# Reshaping an antibody against a Caudoviricetes coil-containing protein

The target's only tryptophan sits in a loop at this binding site, which also takes in several strands and part of a helix. The target is a coil-containing protein from an unclassified Caudoviricetes virus, possibly just one domain of it, and the binder is an antibody Fv. Nobody measured binding here: every structure and outcome is a computed prediction.

Target sequence: MFIYTVVLEDWSFGELNDAAKYAEFDNPEEAFALHDEIDGVMESNGTGDHLFEGKLYDSVDVKVSRKK

Starting antibody: VH: QVQLKESGPGLVAPSQSLSITCTVSGFSLSHAYLNWVRQPPEKGLEWLGMIRGNGKKIYNSALKSRLSITKDNSKSQVFLKMNSLQTDDTARYYCAMSLLDDHLDYWGQGTLVTVSA VL: NIMMTQSPSSLAVSAGEKVTMSCKSSQSLLDILFDIVLLAWYQQKPGQSPKLLIYWADERESGVPDRFTGSGSGTDFTLTINSVQTEDLAVYYCHQSRRRWTFGGGTKLEIK

Computed backbone of the complex, before any changes:
């Protein structure tokens, strides 16, 4: 079955430079809800950045992968 | 039901610009990747680029200087613009949607664009 | 760019025969972060839009008959049709989604 992962990404200078898993869900609606929350925070904070584990990310995505 | 429909000019003169609209129904553009793919007559598929749910764009590197992909989430529309058309840009242009699973789940019927003087 | 090479470019078989076609990538398609292989197969019947058959190298899309099997890893991939039906007449494309997506050149399947 599927896992829905909220992924933080770094798109400095228009290229994907790094990605990190933020949270995983069995339910896609929960993943989209968290994605939309983070995207809203990024948009509202003026820089578009979100700090996670000591690194700044400027994009959030949802990725579907195989459940282990 | 997810549906994609392309609308384009049909015939374009060389050196002019192409503009194609993809209208999406049944799914939010904020939660999908919208891709453009073209196919010249009796030839293979060529990916042109995508716009992601969050607005980030990725283009085919060979065509990047001539391409622009934009969207209007409120109208559920994605736009392809391609500049400096030549006759070898004649193709059927498809929009295709990925549900964040890195493959193209839904395809439009495509619209034929002919570049001819 | 990741180059995708398909072989053969075309083949013709009789209904009921087994068909195997190859797709090779110039770089590994393994996404280490998610442990998935970013390889898909599409079927395009004459006059139609492409249709997804296989994703993540070996997963069948919903509604795809089980005679279609994807396999392979790393850079070498295979699409197999165990018992070809007349409606399988199409061009088959492989596709990578690791970076700046690309399609293979296609394999045209004809039924004798």
């Amino acid at each position: 079955m599927f896992i829905y992962t909220v992924v933080l990404e770094d798109w400095s200078f228009g290229e994907l430079n790094d990605a990190a898993k933020y949270a995983e869900f069995d339910n896609p609606e929960e993943a989209f809800a968290l994605h939309d929350e983070i995207d809203g925070v990024m948009e509202s904070n003026g820089t578009g950045d979100h700090l996670f584990e000591g690194k700044l990310y400027d994009s959030v995505d949802v990725k579907v992968s195989r459940k282990k | 039901q997810v549906q994609l429909k392309e609308s384009g000019p049909g015939l374009v003169a060389p050196s002019q610009s192409l503009s194609i609209t993809c209208t999406v129904s049944g799914f939010s553009l904020s939660h999908a990747y919208l891709n453009w793919v073209r196919q010249p007559p009796e030839k293979g598929l060529e990916w042109l680029g995508m716009i992601r749910g969050n607005g980030k764009k990725i283009y085919n590197s060979a065509l990047k200087s001539r391409l622009s992909i934009t969207k209007d989430n409120s109208k559920s529309q994605v736009f392809l613009k391609m500049n400096s058309l030549q006759t070898d840009d004649t193709a059927r242009y498809y929009c295709a949607m990925s549900l964040l699973d890195d493959h193209l789940d839904y395809w439009g019927q495509g619209t034929l664009v002919t570049v001819s003087a | 760019n990741i180059m995708m090479t398909q072989s053969p470019s075309s083949l013709a078989v009789s209904a009921g025969e087994k068909v195997t076609m190859s797709c090779k990538s110039s770089q590994s398609l393994l996404d280490i972060l998610f442990d998935i292989v970013l390889l898909a197969w599409y079927q395009q019947k004459p006059g139609q839009s492409p249709k997804l058959l296989i994703y993540w190298a070996d997963e069948r899309e919903s509604g795809v008959p089980d005679r279609f099997t994807g396999s392979g890893s790393g850079t070498d991939f295979t699409l197999t049709i165990n018992s070809v039906q007349t409606e399988d007449l199409a061009v088959y494309y492989c596709h990578q989604s690791r970076r700046r997506w690309t399609f293979g050149g296609g394999t045209k399947l004809e039924i004798k």

Antibody residues carry H: for the heavy chain or L: for the light, while target residues have no prefix. Numbering is sequential along each chain and follows no antibody scheme. Each trial modifies the current lead, the best design so far, and is compared with it.

## H:G53L and H:L99Y

H:G53, in CDR-H2, has no steady target contact, and H:L99, in CDR-H3, only grazes V64. What do larger side chains do here?

Predicted affinity increases, and both replacements enter the current lead. H:L53 packs against F32, H35 and V62, while H:Y99 finds no steady partner. Leucine covering this largely nonpolar patch is a plausible reason, though the trial cannot divide the credit.

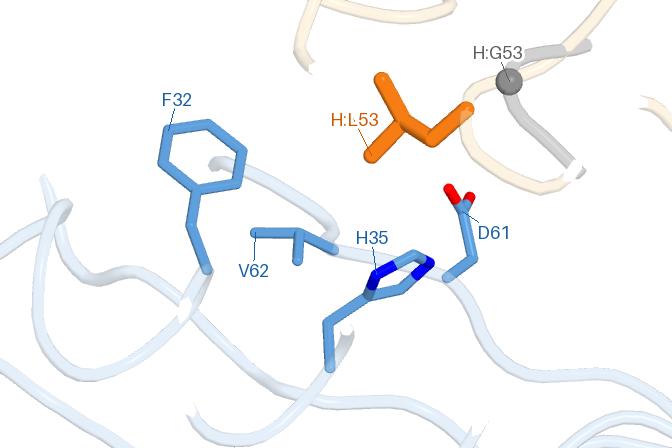
H:G53L beside F32, H35, D61 and V62, with the old side chain gray, the new one orange and target residues blue. Dashes in these pictures mark polar contacts in a single prediction; the text follows the consensus of the predictions, so the two can differ.

## H:R52T and L:R100K

H:R52 forms salt bridges with E9 and D61. L:R100, in CDR-L3, pairs with E15 and hydrogen-bonds to the G14 backbone. How do threonine and lysine compare?

Together they are predicted to weaken binding greatly and are discarded. Neither keeps a steady contact. Threonine lacks the reach and charge to bridge acidic residues, a likely cost, although both arginines change at once.

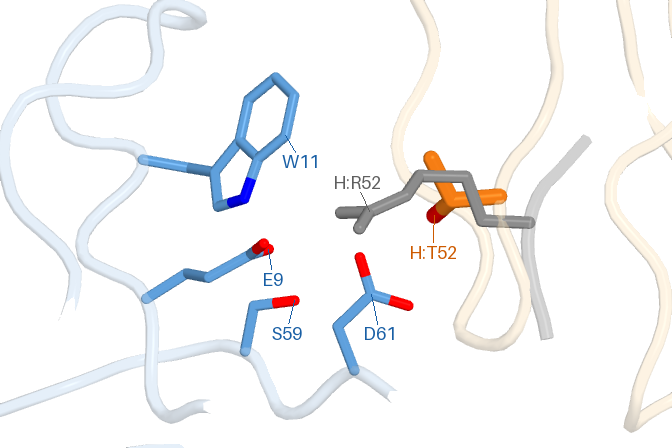
H:R52T with E9, W11, S59 and D61.

## H:N54F and L:F34Y

H:N54 hydrogen-bonds to S59 and the V60 backbone. L:F34, in CDR-L1, lies across T5, V7, K21, K63 and S65. What follows when one gains a ring and the other a hydroxyl?

Predicted affinity decreases sharply, so the lead stands. H:F54 packs on F32, H35 and V62, but H:L53 loses H35, suggesting crowding. L:Y34 retains only K21 and K63. Either replacement could be responsible.

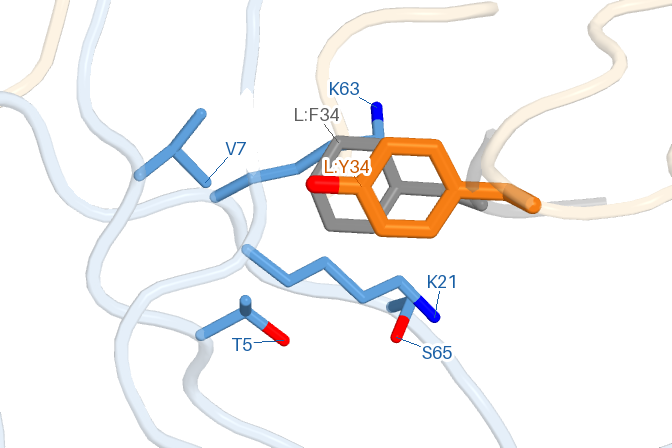
L:F34Y with T5, V7, K21, K63 and S65.

## H:D102H

H:D102, in CDR-H3, makes a salt bridge with K63. Does its charge matter?

Histidine is predicted to be tolerated, with no clear gain, and is not kept. It packs and hydrogen-bonds with K63. Neighbouring H:D101 loses its own bridge to K63 but also escapes the like charge of D61, and H:L100 gains packing on Y4, F32 and V62. These changes may cancel.

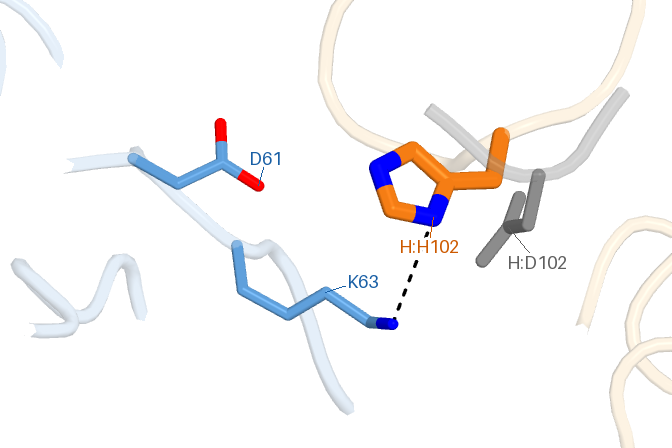
H:D102H with D61 and K63.

## H:Y33F

H:Y33, in CDR-H1, rests on D61 and hydrogen-bonds to it and to the V62 backbone. How much depends on the hydroxyl?

Removing it is predicted to be severely damaging, and tyrosine stays. H:F33 has no steady contact, and H:H31 loses its hydrogen bond to D36. The hydroxyl probably anchors the ring against the target's strand.

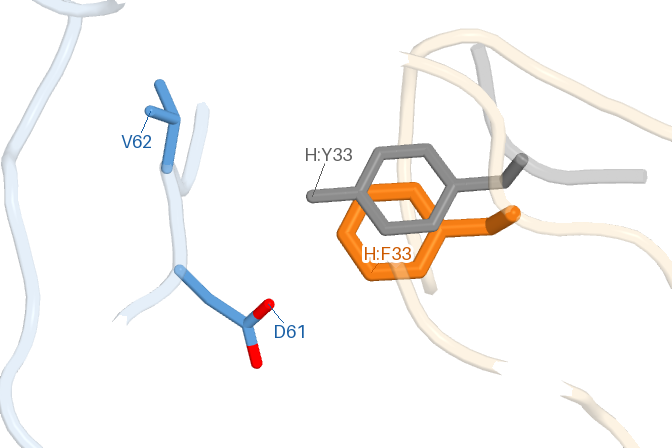
H:Y33F with D61 and V62.

## L:L33A and L:D58F

L:L33 packs on A19 and K21, and its backbone hydrogen-bonds to K21. L:D58, in CDR-L2, forms a salt bridge with R66. What happens if the first shrinks and the second turns aromatic?

Predicted affinity falls steeply, and the pair is dropped. The complex has no reliable modelled pose, so new contacts cannot be read. Lost packing and lost charge pairing are both possible causes.

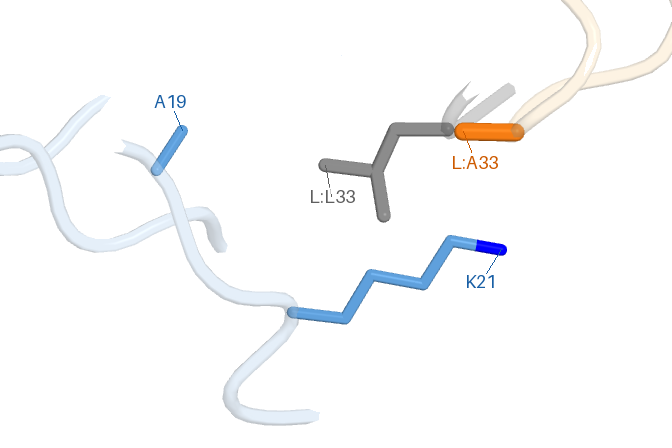
L:L33A with A19 and K21.

## H:N54T

H:N54 still hydrogen-bonds to S59 and the V60 backbone. How does a small, branched, polar side chain fare in its place?

Threonine is predicted to strengthen binding and joins the current lead. The pose shifts: H:T54 packs on F32, H35, D61 and V62 and hydrogen-bonds to D61. H:Y33 trades its bond to D61 for one to the V64 backbone, H:K56 bonds to H35, and H:H31 lets go of F32 and D36. Threonine may suit this spot by offering both packing and a hydroxyl without phenylalanine's bulk.

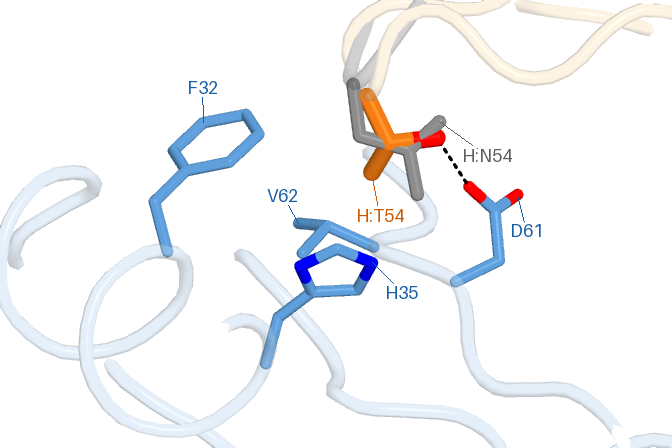
H:N54T with F32, H35, D61 and V62, the old binder overlaid on the new pose.

## H:D101Q

H:D101 forms a salt bridge with K63. Can a longer, neutral amide stand in?

The replacement is predicted to weaken binding markedly and is set aside. H:Q101 merely packs on K63, and the pose shifts, taking H:Y33 off V64 and back to D61. The charge pair may help hold the lead's newer pose, although the earlier lead lost the same bridge with little effect under H:D102H.

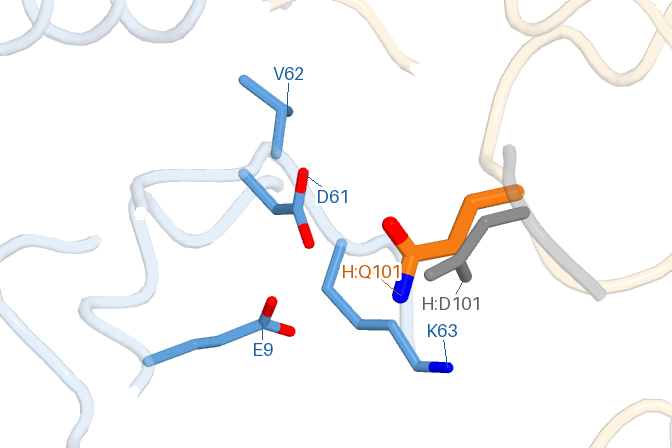
H:D101Q with E9, D61, V62 and K63, the old binder superimposed on the new pose.

## H:Y33F and L:F34L

H:Y33 now packs on V64 and hydrogen-bonds to the backbone of V62 and V64. L:F34 covers T5, V7, K21 and K63. How do phenylalanine and leucine serve in this arrangement?

Predicted affinity decreases, and neither is retained. H:F33 keeps the V64 packing but cannot make the hydrogen bonds, while L:L34 reaches only T5 and K63. H:R52 also loses its bridge to E9. The missing hydroxyl is a suspect again, but leucine's smaller footprint may contribute.

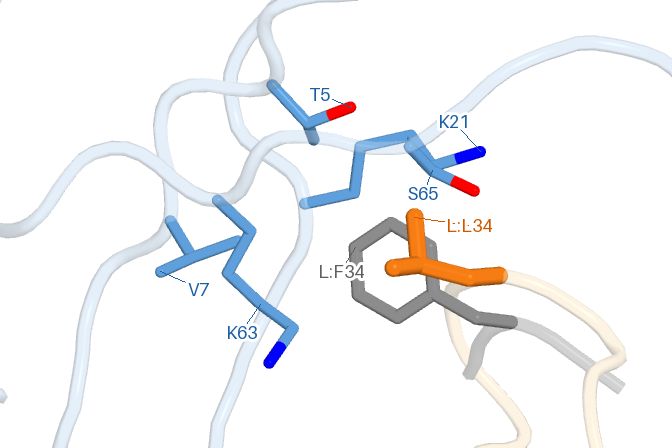
L:F34L with T5, V7, K21, K63 and S65.

## H:L100I

H:L100, in CDR-H3, packs against V64. Does moving the side chain's branch point make a difference?

Isoleucine is predicted to be damaging, so leucine remains. H:I100 touches F2 as well as V64, while L:F34 loses V7. These contacts do not clearly explain the result, though branching nearer the backbone might constrain the loop.

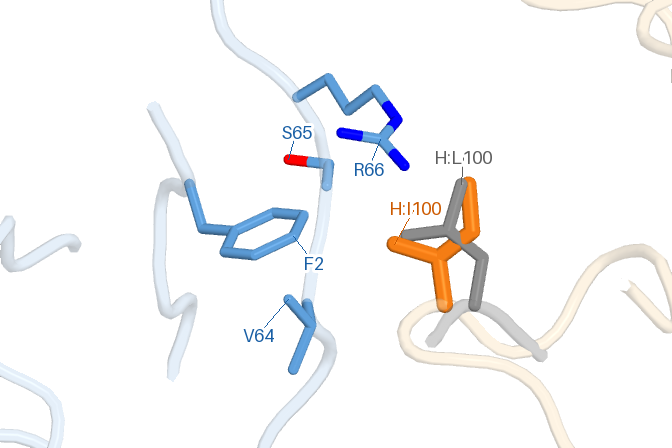
H:L100I with F2, V64, S65 and R66.

## L:L33F and L:F34Y

L:L33 packs on A19, A20 and K21, next to L:F34 on T5, V7, K21 and K63. What comes of enlarging both?

A large decrease in predicted affinity rules the pair out. L:F33 adds V7 and K63 to its contacts. L:Y34 hydrogen-bonds to T5 and packs on K63 and S65 but leaves V7 and K21. The rings may compete for one surface. Both trials containing L:F34Y fare poorly, yet neither isolates it.

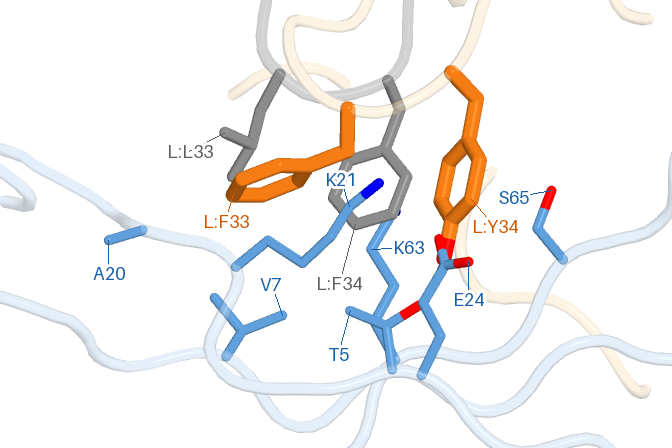
L:L33F and L:F34Y with T5, V7, A20, K21, E24, K63 and S65.

## H:Y33R and H:I58L

H:Y33 holds the backbone of V62 and V64, and H:I58, in CDR-H2, packs on the target's tryptophan, W11. What do arginine and leucine make of these positions?

The combination is predicted to weaken binding and is not carried forward. In a shifted pose, H:R33 bridges to D61 and bonds to the V62 backbone but misses V64. H:L58 only brushes W11 and E15, and H:L53 and H:T54 both lose F32. The new salt bridge apparently cannot repay the lost packing.

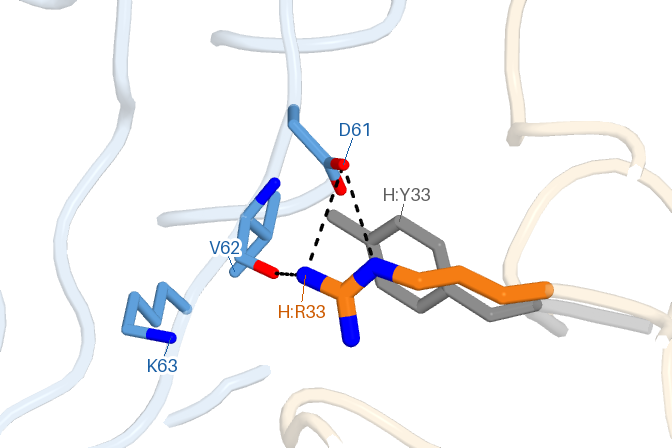
H:Y33R with D61, V62 and K63, the old binder laid over the new pose.

## H:L53N

H:L53 packs on F32. How does a polar side chain of similar size behave there?

Asparagine is predicted to be strongly damaging, and the lead is unchanged. H:N53 hydrogen-bonds to H35, but the pose shifts and H:Y33 loses its hold on V62 and V64. Like the first trial, this suggests that the position benefits from nonpolar packing on F32.

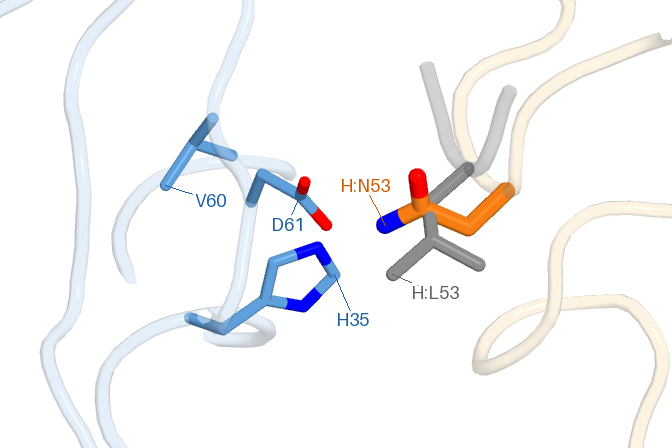
H:L53N with H35, V60 and D61, the old binder overlaid on the new pose.

## L:I36E

L:I36, in CDR-L1, has no steady target contact in the current lead. What does a negative charge do here?

Glutamate is predicted to be advantageous and becomes part of the current lead. L:E36 forms a salt bridge with K68, the last residue of the target sequence, and the backbone of L:D35 gains a hydrogen bond to the same lysine. The likely benefit is a new charge pair that sacrifices no established contact.

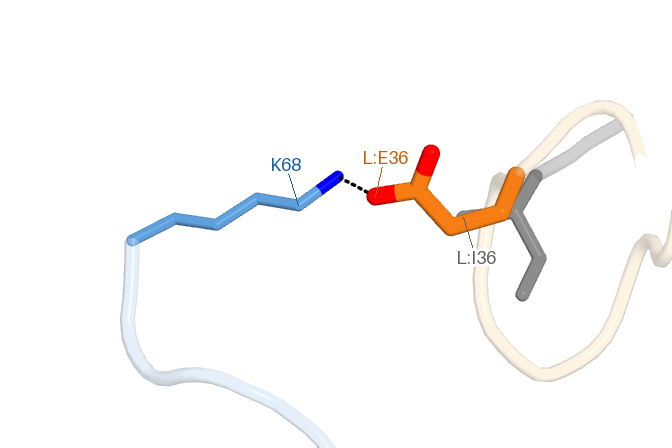
L:I36E with K68.

## L:R100K

L:R100 bonds to the G14 backbone and forms a salt bridge with E15. What does lysine do when it is the only replacement?

Predicted affinity is essentially unchanged, and arginine stays. L:K100 keeps the G14 bond and packs on E15, which gains a hydrogen bond from H:S61, perhaps offsetting the lost bridge. This points to H:R52T as the main cost in the earlier pairing, although the lead has changed since then.

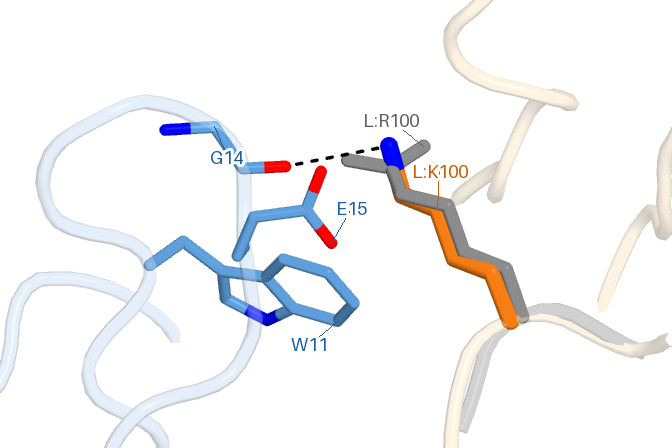
L:R100K with W11, G14 and E15.

## The resulting design

The best design carries H:G53L, H:N54T, H:L99Y and L:I36E. Its predicted affinity is far higher than the starting antibody's, and its interface is modelled with confidence.

Final antibody: VH: QVQLKESGPGLVAPSQSLSITCTVSGFSLSHAYLNWVRQPPEKGLEWLGMIRLTGKKIYNSALKSRLSITKDNSKSQVFLKMNSLQTDDTARYYCAMSYLDDHLDYWGQGTLVTVSA VL: NIMMTQSPSSLAVSAGEKVTMSCKSSQSLLDILFDEVLLAWYQQKPGQSPKLLIYWADERESGVPDRFTGSGSGTDFTLTINSVQTEDLAVYYCHQSRRRWTFGGGTKLEIK

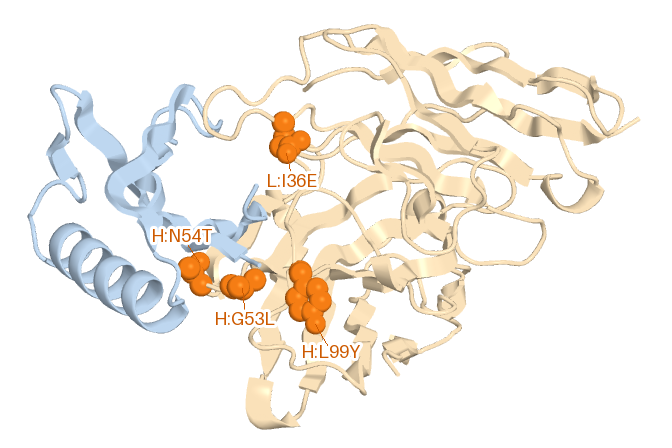
The whole final complex, with the target pale blue, the binder pale orange and side chains that differ from the start as orange spheres.

## What the target wants

The predictions favor a nonpolar leucine at H:53 against F32, a compact threonine at H:54 between the helix and D61, and a tyrosine at H:33 whose hydroxyl reaches the backbone of V62 and V64. They prefer leucine to isoleucine at H:100, which sits with H:Y99 against F2 in the final model.

They also favor complementary charges: H:R52 for E9 and D61, H:D101 for K63, and L:E36 for K68. H:D102 and L:R100 each accept a substitute that keeps a hydrogen bond. L:L33 and L:F34 on the strands and H:I58 on W11 look worth preserving, though they were changed only in pairs.

The predictions argue against removing the H:Y33 hydroxyl, making H:53 polar, neutralizing H:D101 or enlarging L:33 and L:34 together. A new contact is not enough by itself, since several replacements gain one while predicted affinity decreases.